Binder design against an FHA domain-containing protein

The target is an FHA domain-containing protein from Gemmataceae.

Target sequence: MRARLVSADGGPAIDLTKDMTLFGRDEDCDVRLEHKSVSKLHCVIVKTDGLLLLRDLGSTNGTRVNGQRVRRAALLPNDALAVANLKFVVKFGAELEKEDAEAGAKAKNDALAAQLRRNALPDVYPEPKTPKG

Starting minibinder sequence: DEDDEDDEEELEELREMLEDMIESLMRMFKELVKSPSPKIPRILLDALIDFLEFLLDFIKSIIKRLSPKEAKELKPILKSIESLIKEIKKKIQ

The predicted pose of the binder on its target:
């Protein structure tokens, strides 16, 4: 599955070529974001065969999906992702595969989207006020 | 719309999705334990555990609403997730 983050701030696009992509200011991060608002180890995106999974790593300024601060979330195509102040639009699935034309991957992405509808089905937006549940 | 055909097709798609995710997470764990990097593996292993526990809770909540036949199809996935969580926790400790 091909996945990309398109910068909303005019920066270069980020291709998620690895299974796990670590974001942060630290030089050992896979995507090094040299902005002082970004934590050394800020968040990680895990790319599976049909889904992007995001986890904030205890960042100071937070990781947001569609304006909501999250500790973890499933990312859908066209979600707005903010790593501290740095804003991106998530791209994967059918829009990117238009160029590659792989029908099998499209079917899995559609099934995944149906099961994870609106990021609300699996409680992917943890509320900071109720970590105990 | 309690038609069994729609439920069976959705369940198969969910099962395939979950199997693919678990395979990917398992591969990521194996790659992390191969790397001798000292700084980052603990945080990434913790993230994998969190994702696996999230999936485990999600599947358990779904199983409660399924027939025994349908639940049987998801039980091997539960076992795979539980085994992987255990392996990762041993590596951390």
């Amino acid at each position: 599955m091909r996945a990309r983050l398109v910068s909303a701030d005019g920066g270069p696009a980020i291709d998620l070529t690895k299974d796990m992509t670590l974001f942060g200011r630290d030089e050992d991060c896979d995507v090094r974001l040299e902005h002082k608002s970004v934590s050394k180890l800020h968040c990680v995106i895990v790319k599976t065969d049909g889904l992007l999974l995001l986890r904030d790593l205890g960042s100071t300024n937070g990781t947001r999906v569609n304006g909501q601060r999250v500790r973890r979330a499933a990312l859908l195509p066209n979600d707005a992702l903010a790593v501290a102040n740095l804003k991106f639009v998530v791209k994967f699935g059918a829009e990117l595969e238009k160029e590659d034309a792989e029908a099998g991957a499209k079917a899995k992405n559609d099934a995944l989207a149906a099961q994870l509808r609106r990021n609300a089905l699996p409680d992917v937006y943890p509320e900071p006020k109720t970590p105990k549940g | 719309d309690e038609d069994d055909e729609d439920d069976e097709e959705e369940l198969e798609e969910l099962r395939e999705m979950l199997e693919d995710m678990i395979e990917s997470l398992m591969r990521m764990f194996k790659e992390l334990v191969k790397s001798p990097s000292p700084k980052i593996p603990r945080i990434l292993l913790d993230a994998l555990i969190d994702f696996l526990e999230f999936l485990l809770d999600f599947i358990k909540s779904i199983i409660k609403r399924l027939s025994p036949k349908e639940a049987k199809e998801l039980k091997p996935i539960l076992k795979s997730i539980e085994s992987l969580i255990k392996e990762i926790k041993k590596k951390i400790q």

All structures and binding outcomes here are computed predictions, not measurements.

Step 1. Problem: Binder D20 lies near the like-charged target D49, L25 grazes target V46, L44 packs against target M20 and V44, and A47 brushes target V44, R55 and L57. Predict the consequence of D20Y/L25E/L44V/A47E for engagement. Solution: Probably much weaker engagement than the incumbent, the starting design. No reliable pose emerges. Burying two carboxylates near nonpolar residues may be costly, though no replacement is isolated.

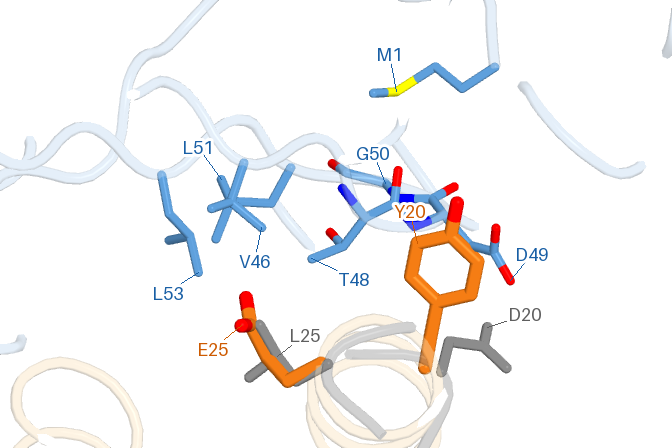
D20Y/L25E overlaid on the earlier pose near target V46, D49 and L53, with old side chains gray, new ones orange and target residues blue. In every panel, a dashed line is a polar contact in that particular model; the text goes by what most predictions agree on, which may be fewer bonds.

Step 2. Problem: Binder I40 rests on target L22, D28 and L41, while E13, L14 and S61 lack steady target contacts. Does E13N/L14M/I40V/S61R cost any binding? Solution: Yes, predicted binding drops, and the pose is uncertain. The shorter valine may underfill its site, but the other replacements could also be responsible.

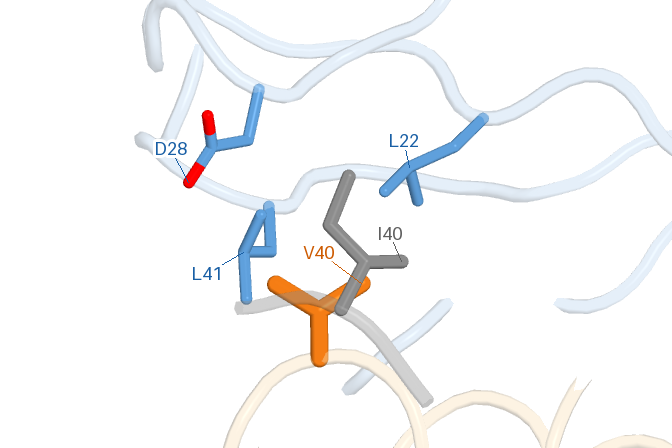
I40V beside target L22, D28 and L41.

Step 3. Problem: Binder M17, in helix 1, packs against target L112. Is M17N bad news for binding? Solution: Yes, the prediction is worse, with no dependable placement. A polar amide probably suits the leucine surface poorly.

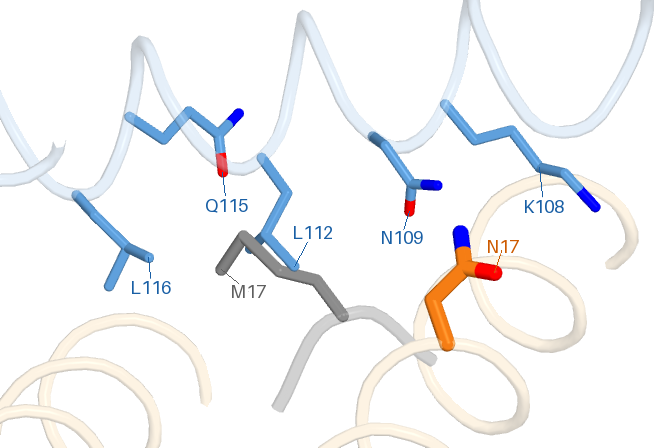
M17N with target K108, N109 and L112.

Step 4. Problem: Binder L14 has no steady target contact. What happens to affinity with L14A? Solution: Predicted affinity falls, and the binder finds no convincing pose. The contacts do not explain this, though leucine may support the binder's own fold.

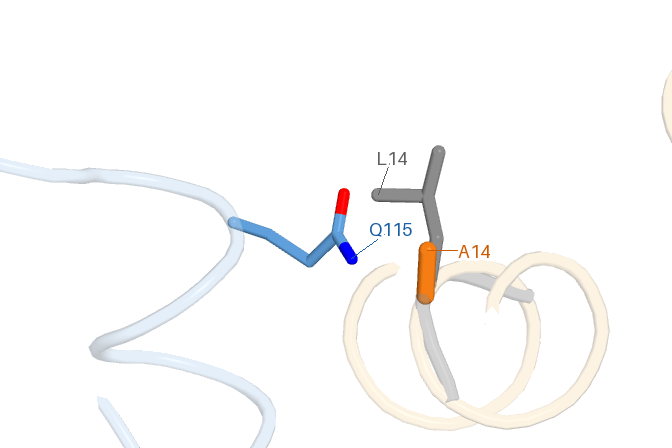
L14A overlaid on the earlier pose, with target Q115.

Step 5. Problem: Binder D20 neighbours target D49, L48 touches target M20, F51 covers target V46, L53, L54 and R55, and F54 meets target R72. Is D20N/L48R/F51Y/F54Y an upgrade over the incumbent? Solution: No, it is a large predicted downgrade, without a trustworthy pose. Adding a charge and hydroxyls to a greasy face may be the collective fault.

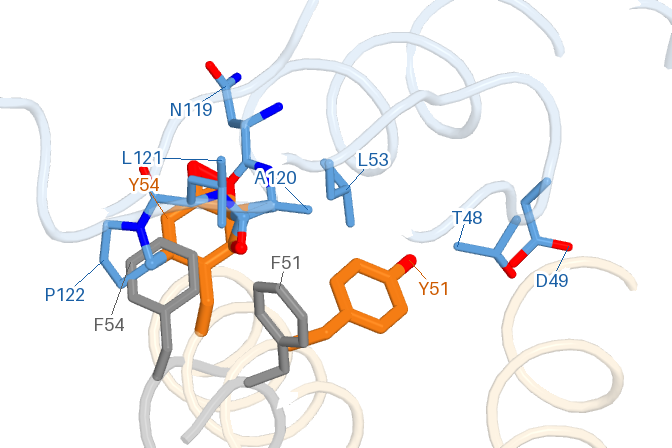
F51Y/F54Y with target T48, L53 and A120.

Step 6. Problem: Binder M17 still leans on target L112. Should M17T keep, gain or lose binding? Solution: It is likely to lose binding, and its placement is unresolved. Like asparagine, threonine brings a polar group toward leucine, and its branching may also strain the helix.

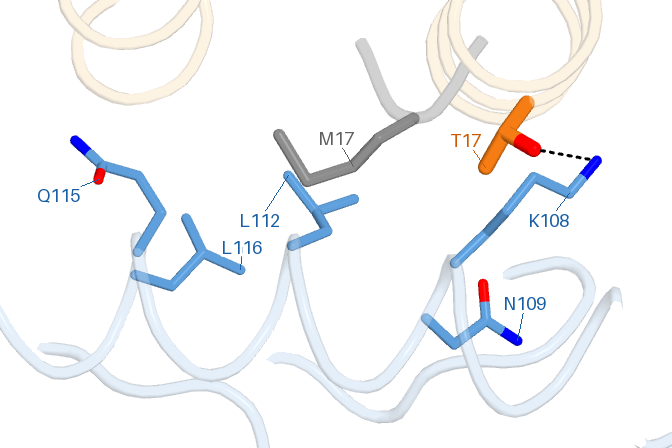
M17T with target K108, N109 and L112.

Step 7. Problem: Binder R27 forms a salt bridge with target D19. Predict the consequence of R27E. Solution: Probably weaker engagement. No firm pose is found, plausibly because charge reversal turns attraction into repulsion.

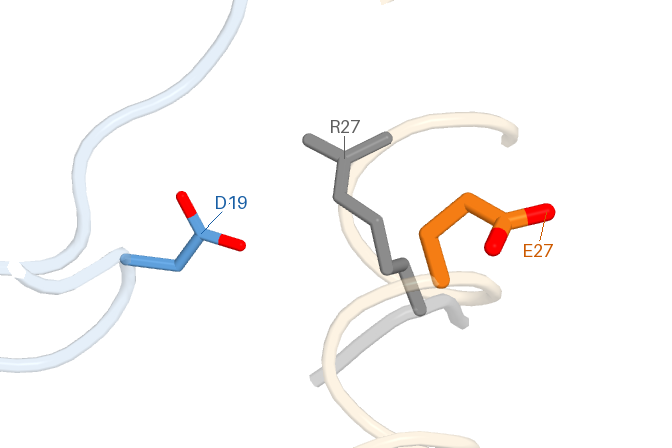
R27E beside target D19.

Step 8. Problem: Binder L44, in helix 2, sits on target strand residues M20 and V44. Does L44V alone cost any binding? Solution: Yes, modelled binding declines and the pose becomes doubtful. Valine stays hydrophobic but probably lacks the reach to fill this patch.

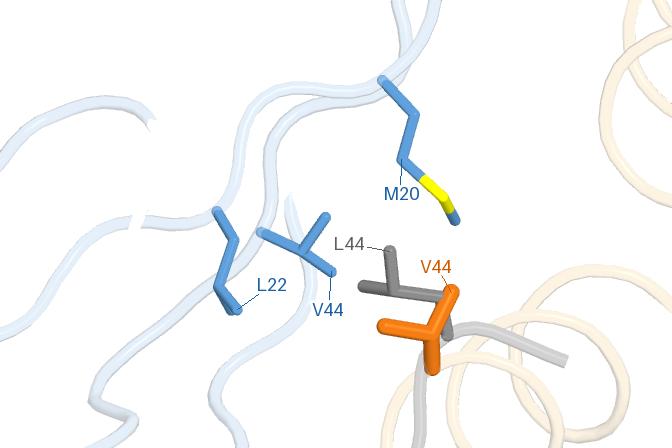
L44V with target M20, L22 and V44.

Step 9. Problem: Binder R27 pairs with target D19. Is the uncharged R27M bad news for binding? Solution: Yes, it is predicted to be, and no clear pose results. Since a neutral replacement also suffers, the positive charge itself seems valuable.

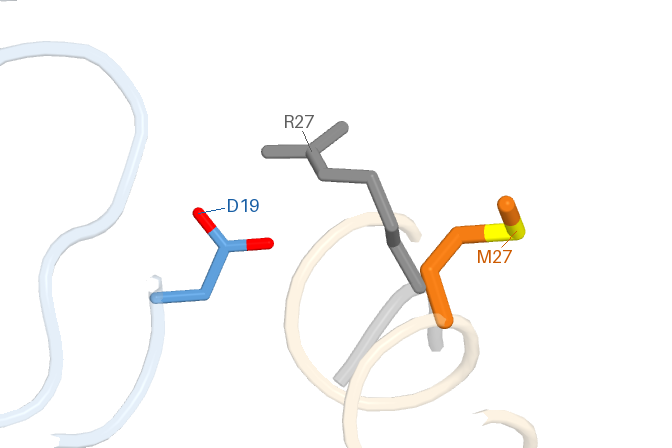
R27M beside target D19.

Step 10. Problem: Binder L25 only grazes target V46. What happens to affinity with L25F? Solution: Predicted affinity rises, and this variant becomes the incumbent. F25 lightly touches target V46, T48 and L53. Binder S24 gains a hydrogen bond to target T48, while binder M21 loses its packing there. The larger ring probably fills spare room over the target's strands.

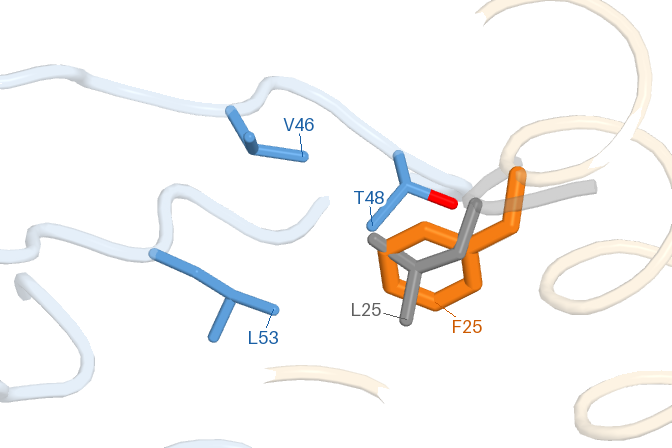
L25F with target V46, T48 and L53.

Step 11. Problem: In the incumbent, binder F51 contacts target V44, V46, L53, L54 and R55, while L55 has no steady partner. Is F51L/L55I an upgrade? Solution: Yes, a large predicted upgrade, and both replacements carry forward. Binder L51 retains target V46, L53 and R55, and I55 brushes target L53 and L116. Binder L14, M21 and F25 now pack on target L112, T48 and L53 respectively, although M21 leaves target L51 and the S24 hydrogen bond disappears. A smaller residue at 51 may let the helices settle better, but the credit belongs to the pair.

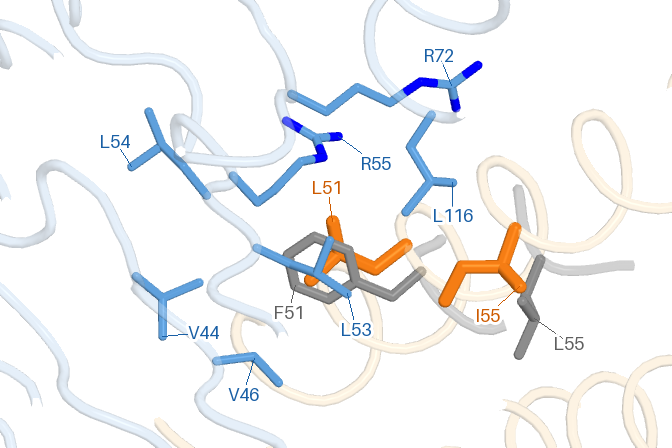
F51L/L55I with target V46, L53, R55 and L116.

Step 12. Problem: Binder F25 rests on target V46, T48 and L53, and binder L51 on target V46, L53 and R55. Binder R27 pairs with target D19, and F58 lies against target L112, Q115 and L116. Should F25A/R27Y/L51W/F58Y keep, gain or lose binding? Solution: It is likely to lose a great deal, and no credible pose remains. A cavity at 25, crowding at 51 and the missing salt bridge could all contribute.

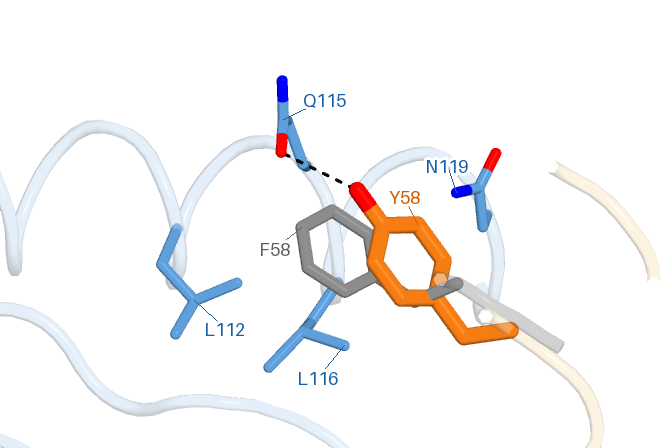
F58Y with target L112, Q115, L116 and N119.

Step 13. Problem: Binder M28 packs against target D19, M20 and V46, and R65 skims target Q115. Predict the consequence of M28Y/R65L. Solution: Probably much weaker engagement. Y28 keeps those partners and adds a hydrogen bond to the backbone of target K47, but L65 has no steady contact and binder M21 slips off target T48. These changes hardly explain so large a drop, and an extra hydrogen bond evidently guarantees nothing.

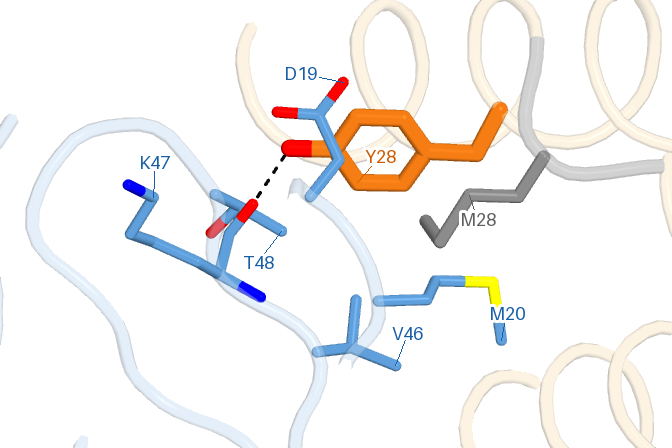
M28Y with target D19, M20, V46 and K47.

Step 14. Problem: Binder D20 lies near target D49, R27 pairs with target D19, F54 covers target R72, A73 and A120, and D57 grazes target R72. Does D20T/R27Y/F54L/D57Q cost any binding? Solution: Yes, computed binding weakens. T20 packs on target D49 and Q57 still grazes target R72, but Y27 only brushes target D19 and L54 misses target A73. Binder L14, M17 and S24 lose contact with target L112, N109 and T48 respectively. The lost salt bridge and reduced packing may outweigh any relief from repulsion.

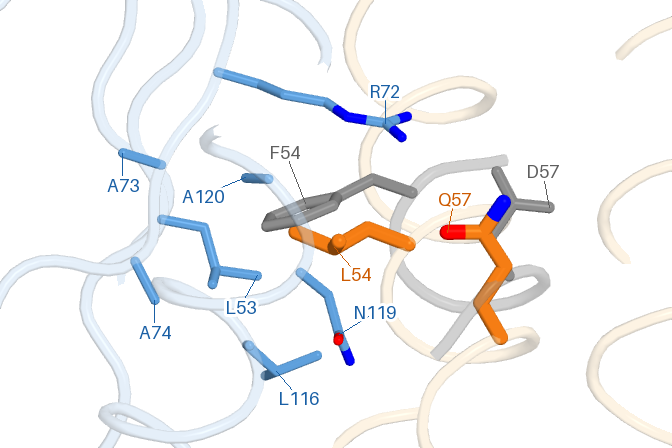
F54L/D57Q with target R72, A73 and A120.

Step 15. Problem: Binder E13 now rests against target K108. Is E13D bad news for binding? Solution: No, it is predicted to be neither good nor bad, and the incumbent stays. D13 makes only slight contact with the lysine, so the retained charge may suffice, or this contact may matter little.

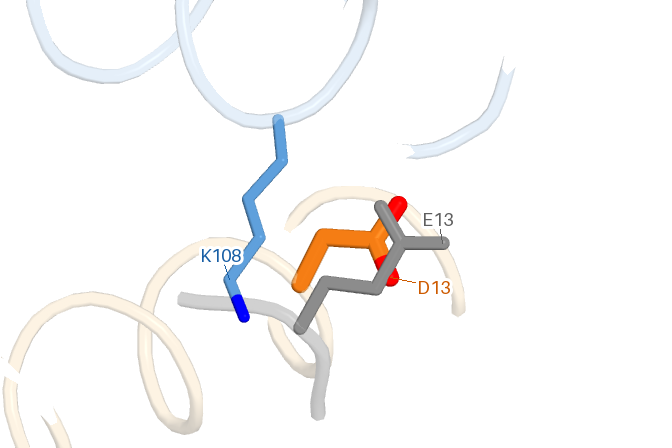
E13D beside target K108.

Step 16. Problem: Binder I55 lightly touches target L53 and L116. What happens to affinity with I55W? Solution: Predicted affinity falls sharply. W55 packs against target L51 instead, suggesting that the bulky ring cannot fit the space isoleucine occupies.

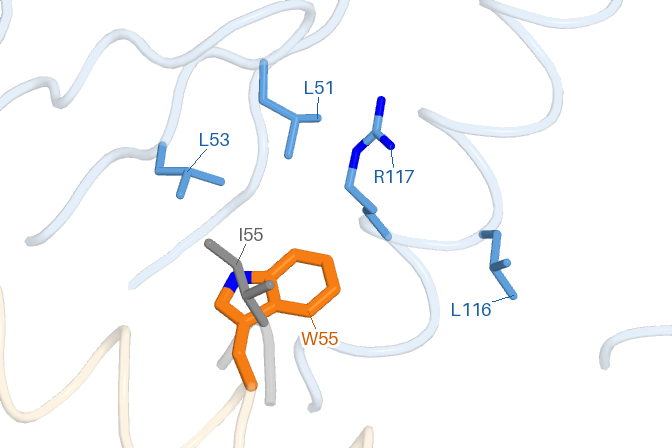
I55W with target L51, L53 and L116.

Step 17. Problem: Binder M17 contacts target K108, N109 and L112, and F54 contacts target R72, A73 and A120. Binder K39 and K60 lack steady partners. Is M17A/K39R/F54W/K60E an upgrade? Solution: Yes, it is a predicted upgrade and becomes the incumbent. A17 retains target L112, R39 grazes target D26, W54 spreads over target R72, A73 and A74, and E60 remains unengaged. Binder L18, M21 and L51 gain packing on target L112, L51 and R72 respectively, while binder M21 and L32 lose target T48 and M20. The broad indole may suit the arginine and alanines, and a small, nonpolar residue at 17 may let the helix approach more closely. No single replacement can claim the gain.

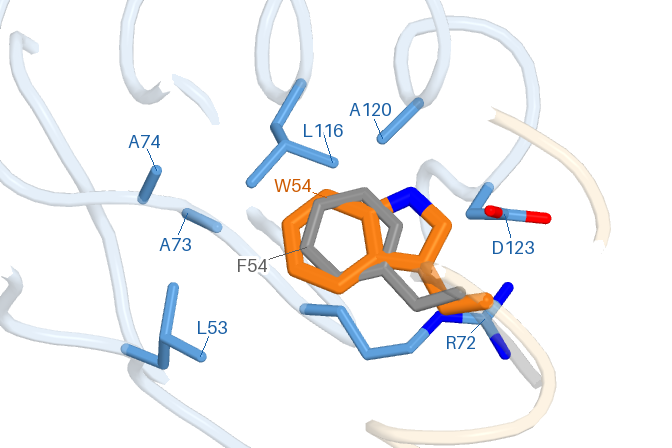
F54W with target R72, A73 and A74.

The best design carries M17A/L25F/K39R/F51L/F54W/L55I/K60E. It has a confidently modelled interface and is predicted to bind far better than the start.

Final sequence: DEDDEDDEEELEELREALEDMIESFMRMFKELVKSPSPRIPRILLDALIDLLEWILDFIESIIKRLSPKEAKELKPILKSIESLIKEIKKKIQ

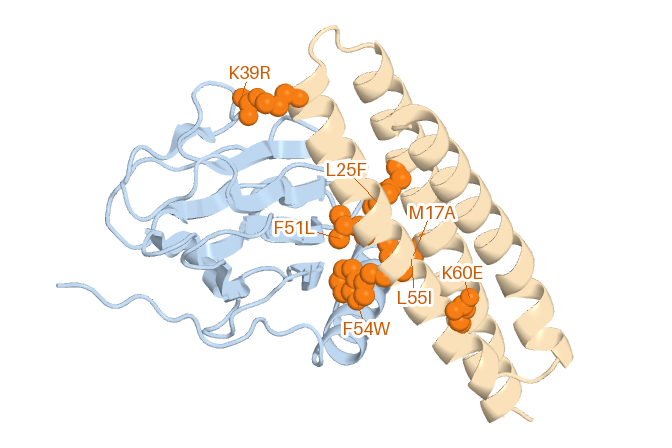
The final complex, with the target pale blue, the binder pale orange and side chains that differ from the start as orange spheres.

The predictions favor a well-fitted hydrophobic face over the target strands bearing M20, V44, V46 and L53. On the binder, that means phenylalanine at 25, methionine at 28 and leucine at 44, 48 and 51, with I40 and I43 extending toward target L22 and L57. Binder L14, A17, L18 and F58 cover the target helix around L112 and L116, and W54 covers target R72 to A74. Support for A17, L51, W54 and I55 comes only from combined replacements.

Around this face, the predictions favor complementary charges: binder R27 with target D19 and, less directly tested, binder D50 with target R55 and R72 and binder E16 with target K108. They disfavor polar residues at binder position 17, shortening L14 or L44, removing the positive charge at 27 and placing tryptophan at 55. Combinations that put charges into the hydrophobic face also fare poorly.